Binder design review: a minibinder against a methyltransferase domain protein

A tryptophan on a loop of the target, a methyltransferase domain protein, is the landmark of this site. Helices 2 and 4 of the 93-residue starting binder meet around it, and helix 4 also runs along a surface of aromatic, proline and basic residues. All structures and binding changes described here are computer predictions, not measurements.

Target sequence: MLKKIDRGRLFLEAHSDLFECPLCHQQVFANESGLICPNRHRFDLSKKGTLFFLDHPVKTEYDQGMFVPRSRMIQSGMYRPVLEAISHQIEQSENILDIGCGEGSFLTQLLDGQEKTAVGFDIAKEGVYLATNHTVSAFWCVADLTNLPFAPASFDTILNLFSPSNYQEFDRIMKPGGQVIKVVPAAGYLKELRQAFYPDDSAKQVYSNERVVDKFFEKYPQASRERICYPFSIPEDRRLDLLAMSPLEWGASNEQIAKVRENPLYEITVDIELLVAKVS

Starting binder: MRIKFEYDENLSAEENFERALKFAKKLEKDGQYRLSYQAFIQAFVYAKEKGVDISPSLYEEAINVLKNNPAYFEEFESEDLLSALEKDKKEAS

Co-folded model of the target and the binder:
Amino acid sequence: MLKKIDRGRLFLEAHSDLFECPLCHQQVFANESGLICPNRHRFDLSKKGTLFFLDHPVKTEYDQGMFVPRSRMIQSGMYRPVLEAISHQIEQSENILDIGCGEGSFLTQLLDGQEKTAVGFDIAKEGVYLATNHTVSAFWCVADLTNLPFAPASFDTILNLFSPSNYQEFDRIMKPGGQVIKVVPAAGYLKELRQAFYPDDSAKQVYSNERVVDKFFEKYPQASRERICYPFSIPEDRRLDLLAMSPLEWGASNEQIAKVRENPLYEITVDIELLVAKVS
Amino acid sequence: MRIKFEYDENLSAEENFERALKFAKKLEKDGQYRLSYQAFIQAFVYAKEKGVDISPSLYEEAINVLKNNPAYFEEFESEDLLSALEKDKKEAS
């Protein structure tokens, strides 16, 4: 098995044309150390085989604690029906970008058994670091959605899974005839957990995606929309991971958090909308 | 997910709330937007539990962390959290 930095180097040797310099927007070239542009901006591979495209010093951050539980829940099959629907949609994809890839489990499961060129990025360095532990042939990087380090017309598929969108950047980096695949929560998403944390606040028990979906259809009036809703039986050793994978507890009282920790949920509703836009 | 902020039992609830808010604002200034938002939310939970009034302008400060820095939040997180916080802001009168 190749070391992580060598997998990164080989990816850049083969696919440096997917990237552009986020500082000057010139074409970049691969070398032994990473990427370099004509204006001598350098982006060196980490020992984990990643690139860091942010233009400021690394600050100390608290451990978020969400990425490992989230990875464990995804790997337990929580999103399998959603990922199966996406897998069908990307059967013909060649160049895939995962917007806000987090710790990489979604993209990894979509690439399992596939030979596709794929890049995942997130602004959270800690997630990108964890993503490098997957064995799939994806390139992982730290980047800012508002100024992406990708060349025009590079990707035939953009995965926008629970992550924010930047439609101007999508337009720039998308190949003609490409697609955007967006997943958003629907009203019943994680409803059992919401009910447990907010038993006296019916408004906090329901998610509304109207604003997000309206923006997507404003951009892509011809997009398709499919609702996928199912219960997931939570394995006993994963029931506390459900609590730790999302920020839903942030606004809950200490009493309600303690009650849920003592009597963890054994079932959770996954309720999402799958939005697919074919571009040009 | 836990943020490390310690309340001082020798201070009033109002003083501890102000300390928690100052911590949240420092995190925002340092560019740690997810942690800043979490710190605001936890400060508001503390204030509600202790009976400390929360002015609508403080809710607006937390809302602005989300609105000004959407790339640091998952879409579900930002929309859900924003909706809940806007409701709490209206009830703080």

Mutant 1. The binder changes are Leu35 to Ala, Val65 to Phe and Glu74 to Thr. Leu35 lies against target Tyr62, Val65 has no steady target contact, and Glu74, in a loop, forms a salt bridge with target Arg70. Predicted affinity is about the same, so the starting design stays. Ala35 still reaches Tyr62 and Thr74 only grazes Arg70, suggesting that this salt bridge is dispensable.

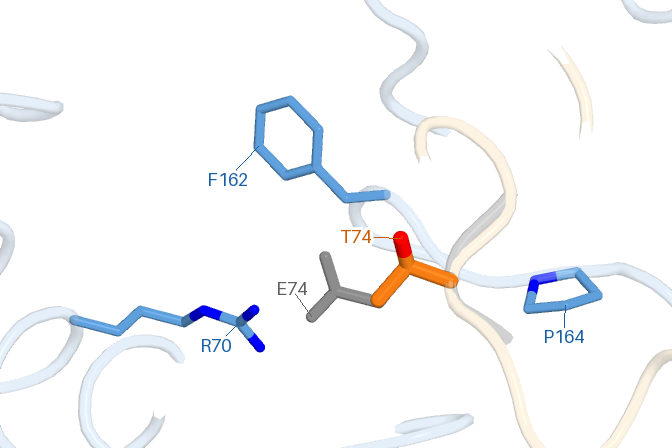
Binder Glu74 to Thr beside target Arg70, Phe162 and Pro164, with the old side chain gray, the new one orange and target residues blue. Dashes in these pictures mark polar contacts in a single prediction; the text counts only contacts that most of the models share.

Mutant 2. Gln32 goes to His, Asp80 to Glu and Lys87 to Met. Gln32 touches target Glu61, while Asp80 and Lys87, on helix 4, pair with target Arg194 and Asp201 respectively. Computed binding holds level, and nothing is kept. His32 shifts to target Lys59 and both salt bridges disappear, so neither seems essential.

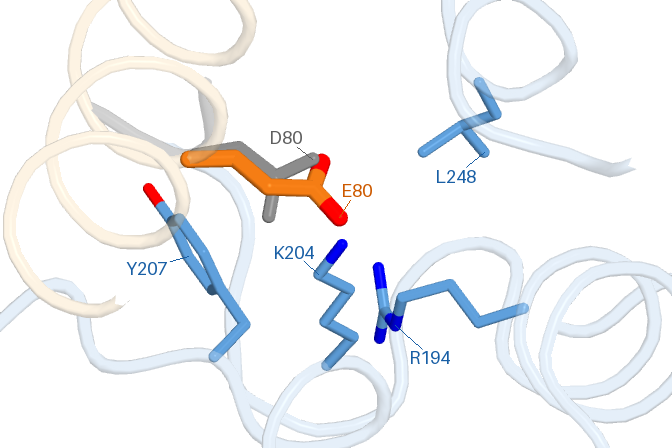
Asp80 to Glu, with target Arg194, Lys204, Tyr207 and Leu248.

Mutant 3. The only change is Asp80 to Phe, replacing a residue that pairs with target Arg194 and rests on Tyr207. Predicted affinity is far higher, making this the best design so far. The ring sits among target Arg194, Tyr198, Lys204 and Leu248, while binder Phe76 gains target Leu248 and binder Leu81 gains target Pro247. Covering these rings and carbon chains is probably worth more than the charge pair.

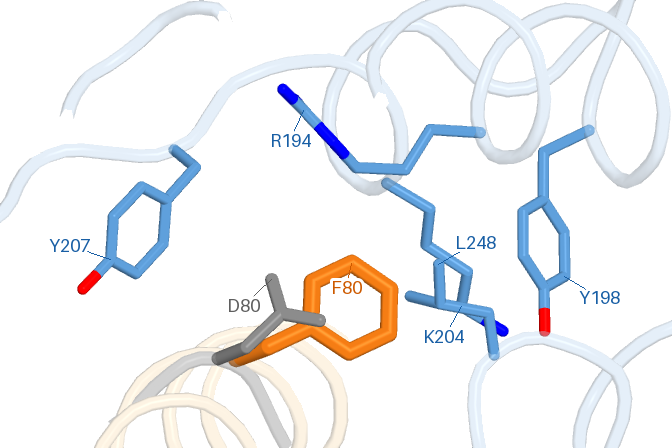
Asp80 to Phe, with target Arg194, Tyr198, Lys204, Tyr207 and Leu248.

Mutant 4. This combines Leu35 to Val, Phe73 to Leu, Phe76 to Tyr and Asp88 to Ala. Leu35 touches target Tyr62, Phe73 brushes target Pro164, Phe76 sits among target Pro185, Tyr189, Tyr207 and Leu248, and Asp88 pairs with target Lys204. Computed binding is essentially unchanged, and the mutant is set aside. Tyr76 keeps its partners except Leu248, and Ala88 loses contact. Either ring appears acceptable at position 76.

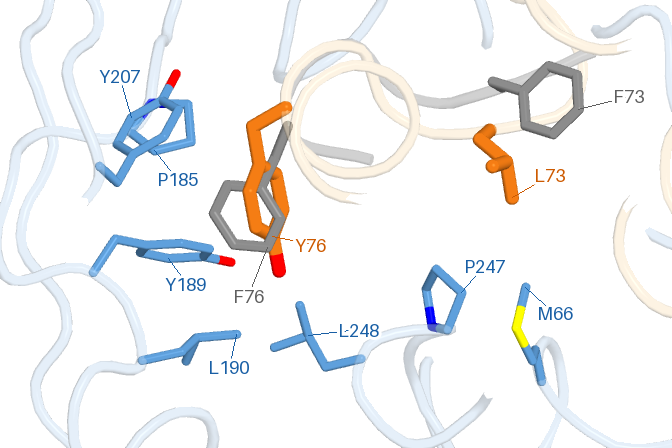
Phe76 to Tyr and Phe73 to Leu, with target Met66, Pro185, Tyr189, Tyr207 and Leu248.

Mutant 5. Leu81 to Val shortens a helix 4 side chain that lies against target Pro247 and Trp250. Computed binding goes down, so leucine stays. Valine makes no steady target contact, and binder Tyr37 also loses Trp250. Leucine's extra reach probably helps close the packing around the tryptophan.

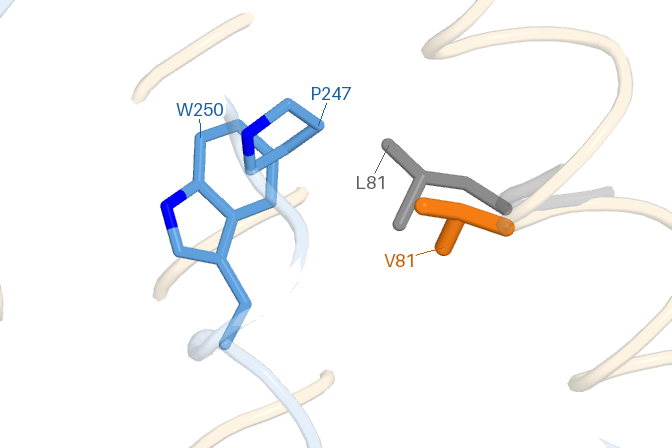
Leu81 to Val, with target Pro247 and Trp250.

Mutant 6. Val45 goes to Leu, Glu49 to Ser and Phe80 to Trp. On helix 2, Val45 touches target Gly251 and Glu49 skims target Ser253 and Asn254, while Phe80 covers the patch around target Tyr198 and Leu248. Predicted affinity is similar, and none is carried forward. Trp80 adds target Tyr207 and a hydrogen bond to the Lys204 backbone, but binder Ile41 loses target Trp250. Gains and losses may cancel.

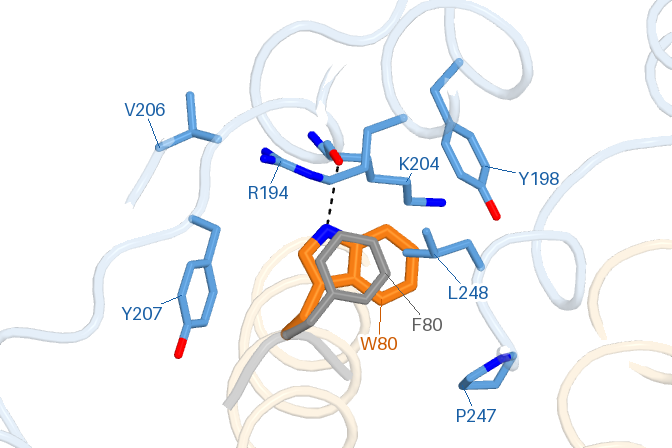
Phe80 to Trp, with target Arg194, Tyr198, Lys204, Tyr207 and Leu248.

Mutant 7. The changes are Asp30 to Glu, Tyr37 to Met and Ile41 to Met. Asp30, on helix 1, just reaches target Lys59, and the other two press on target Trp250 from helix 2. Computed binding goes up, and all three enter the best design so far. Glu30 makes a backbone hydrogen bond with target Thr60, and both methionines keep Trp250. Flexible chains may fit the indole ring better, though no single change can take the credit.

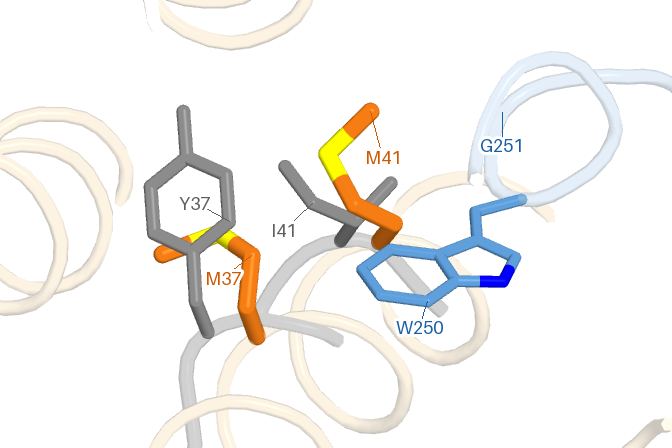
Ile41 to Met and Tyr37 to Met, with target Trp250 and Gly251.

Mutant 8. Arg34 goes to Asn, Glu77 to Asn and Phe80 to Ile. Arg34 lies along target Tyr62 and Met66, Glu77 pairs with target Arg70, and Phe80 now touches target Tyr198 and Leu248. With predicted affinity about level, the changes are dropped. Asn34 makes only light contacts, Asn77 loses the salt bridge, and Ile80 meets target Tyr207 and Leu248. Position 80 seems to need nonpolar bulk more than an aromatic ring.

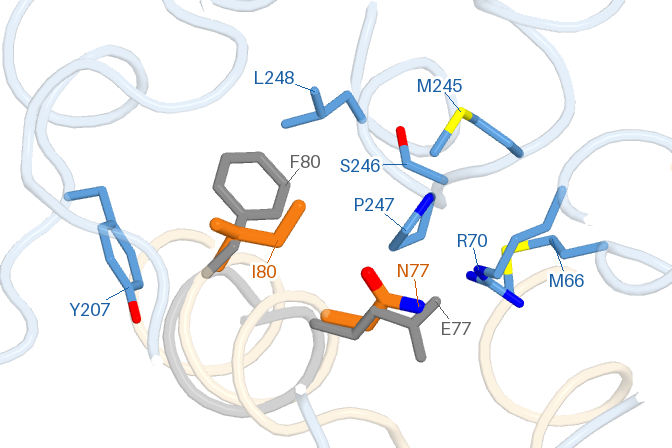
Phe80 to Ile and Glu77 to Asn, with target Arg70, Tyr207, Pro247 and Leu248.

Mutant 9. Met37 to Trp alters one of the side chains resting on target Trp250. Predicted affinity is far lower, and methionine stays. Trp37 still touches Trp250, but binder Leu81 no longer does, and binder Glu74 and Glu75 lose target Phe162 and Pro164 respectively. The large ring likely crowds this junction and disturbs the seating of helix 4.

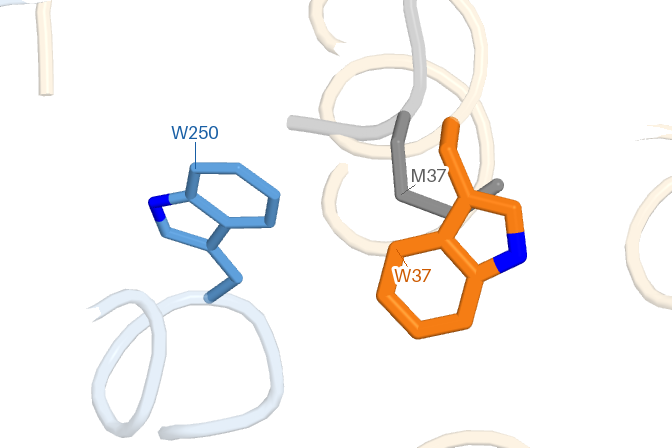
Met37 to Trp, with target Trp250.

Mutant 10. This carries Met37 to Val, Glu49 to Asp, Phe80 to Ile and Lys87 to Ile. Met37 touches target Trp250, Glu49 hydrogen-bonds to the target Asn254 backbone, Phe80 meets target Tyr198 and Leu248, and Lys87 pairs with target Asp201. Predicted affinity is higher, and this becomes the best design so far. Val37 keeps Trp250, Ile80 keeps Leu248, Asp49 loses contact, and Ile87 lies on target Ala203 and Lys204. A compact residue at 37 or nonpolar packing at 87 could explain the gain, but neither is tested alone.

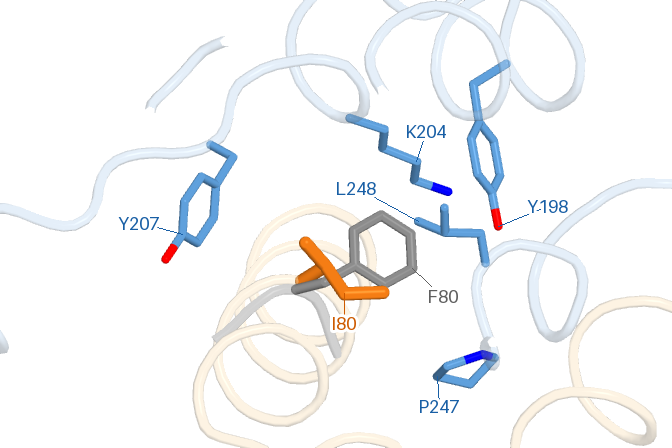
Phe80 to Ile, with target Tyr198, Lys204, Tyr207, Pro247 and Leu248.

Mutant 11. Gln38 goes to Glu, Glu74 to Gly and Glu75 to Gly. Gln38 touches target Trp250, and Glu74 meets target Arg70 and Phe162. Glu75, early in helix 4, bonds backbone to backbone with target Phe162, pairs with Lys182 and touches Ser163, Pro164 and Val212. Computed binding goes down, and the mutant is dropped. Glu38 keeps Trp250, but the glycines hardly reach the target. Lost contacts and a looser backbone may both contribute.

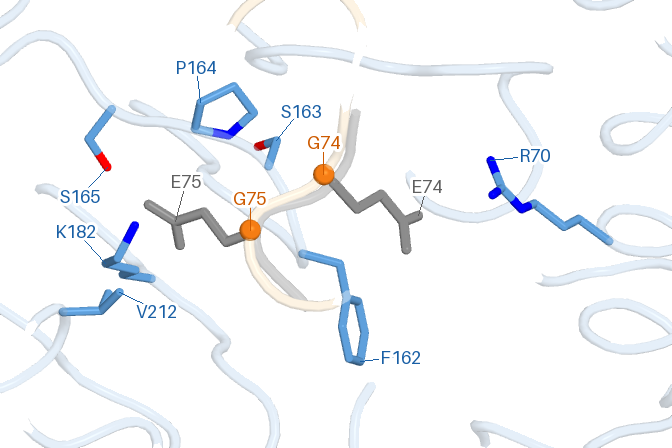
Glu75 to Gly and Glu74 to Gly, with target Arg70, Phe162, Pro164, Lys182 and Val212.

Mutant 12. Glu75 to Lys reverses the charge facing target Lys182. The result is lower predicted affinity, so glutamate stays. Lys75 keeps the backbone bond to target Phe162 and the contact with Val212, but loses the salt bridge, Ser163 and Pro164. The acidic side chain itself appears to matter here.

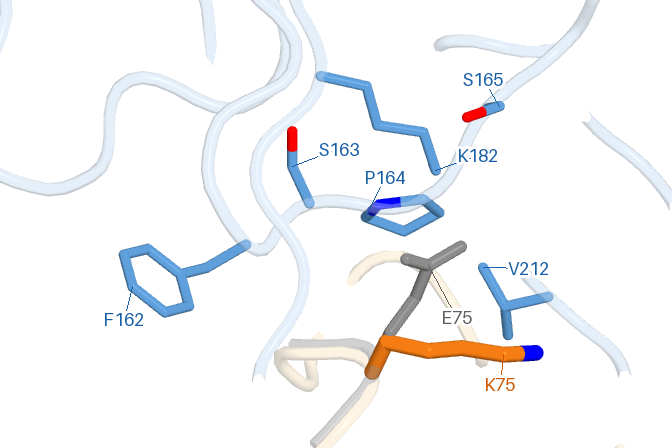
Glu75 to Lys, with target Phe162, Ser163, Pro164, Lys182 and Val212.

Mutant 13. The changes are Arg34 to Tyr, Val45 to Ala and Glu74 to Thr. Arg34 touches target Met66 near the like-charged Arg70, Val45 covers target Gly251 and Ala252, and Glu74 pairs with Arg70. Computed binding goes down, and none is kept. Tyr34 spreads over target Gln64, Met66 and Trp250, Ala45 only grazes Ala252, and Thr74 loses the salt bridge. Since mutant 1 tolerates Thr74, the smaller residue at 45 or the ring at 34 is the likelier cause.

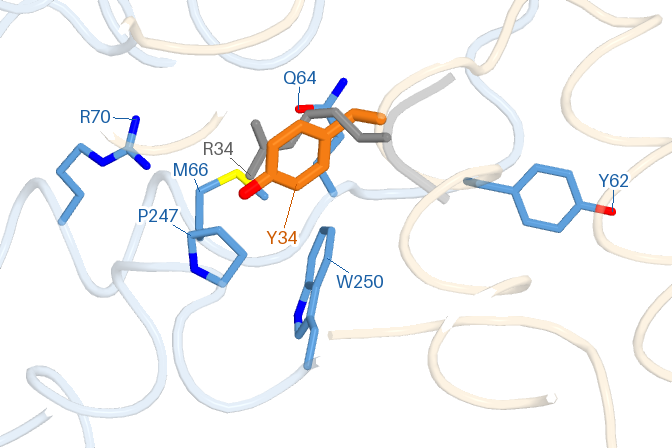
Arg34 to Tyr, with target Gln64, Met66, Arg70 and Trp250.

Mutant 14. Arg2 to Gln alters a residue near the binder's N terminus with no steady target contact. Predicted affinity hardly moves, and arginine stays. Glutamine makes no steady contact either, which likely explains the result.

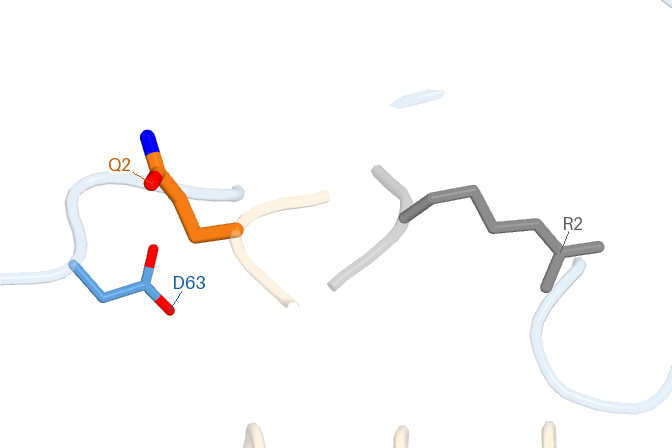
Arg2 to Gln, with target Asp63 and the old binder laid onto the new pose.

Mutant 15. Val37 goes to Tyr, Glu74 to Ile and Ile87 to Met. Val37 touches target Trp250, Glu74 meets target Arg70 and Phe162, and Ile87 rests on target Ala203 and Lys204. Computed binding goes down sharply, and the changes are dropped. Ile74 touches Arg70 without a charge pair, Met87 only skims Ala203, and Tyr37 holds Trp250 while binder Leu81 loses it. The echo of mutant 9 points to crowding at 37. Context probably matters too, since Tyr37 and Leu81 both reach Trp250 in the starting design.

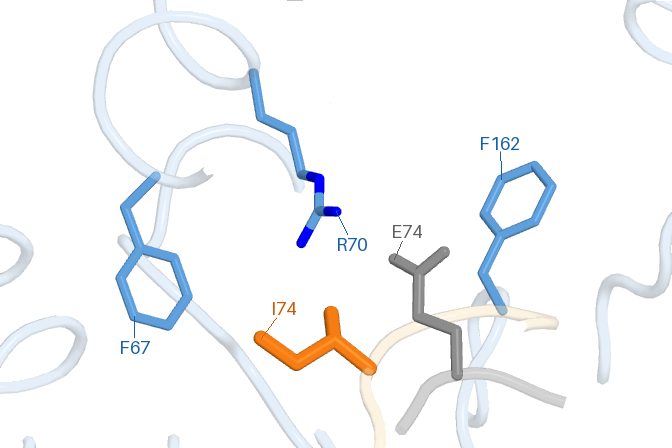
Glu74 to Ile, with target Phe67, Arg70 and Phe162.

The best design overall is mutant 10, with far higher predicted affinity than the start and a confidently modelled interface. Its net changes are Asp30 to Glu, Tyr37 to Val, Ile41 to Met, Glu49 to Asp, Asp80 to Ile and Lys87 to Ile.

Final binder: MRIKFEYDENLSAEENFERALKFAKKLEKEGQYRLSVQAFMQAFVYAKDKGVDISPSLYEEAINVLKNNPAYFEEFESEILLSALEIDKKEAS

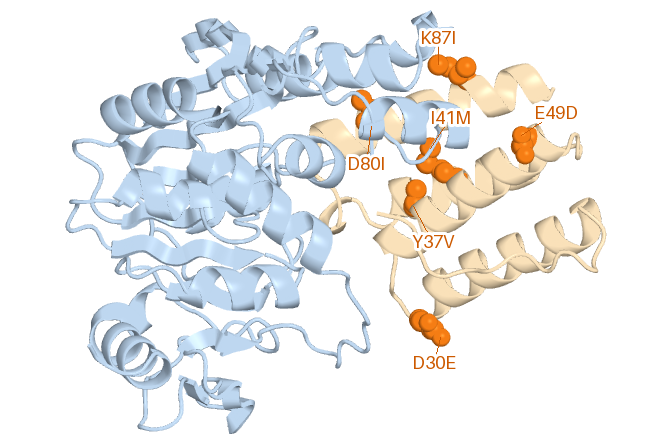
The final complex, with the target pale blue, the binder pale orange and side chains that differ from the start as orange spheres.

The predictions favor a binder that surrounds target Trp250 with modest side chains: Val or Met at 37, alongside Gln38 and Met41, and the full reach of Leu at 81. They favor a hydrophobic residue at 80 against target Leu248, where Phe is the clearest case and Ile and Trp also serve, and Glu at 75 facing target Lys182. An aromatic ring at 76, Val at 45 and Ile at 87 complete the modelled packing, though these are varied only in combination. The salt bridges from binder positions 74, 77, 87 and 88 appear expendable. The things to avoid are a large aromatic at 37, a shorter chain at 81, an acid at 80, and removal or reversal of the charge at 75.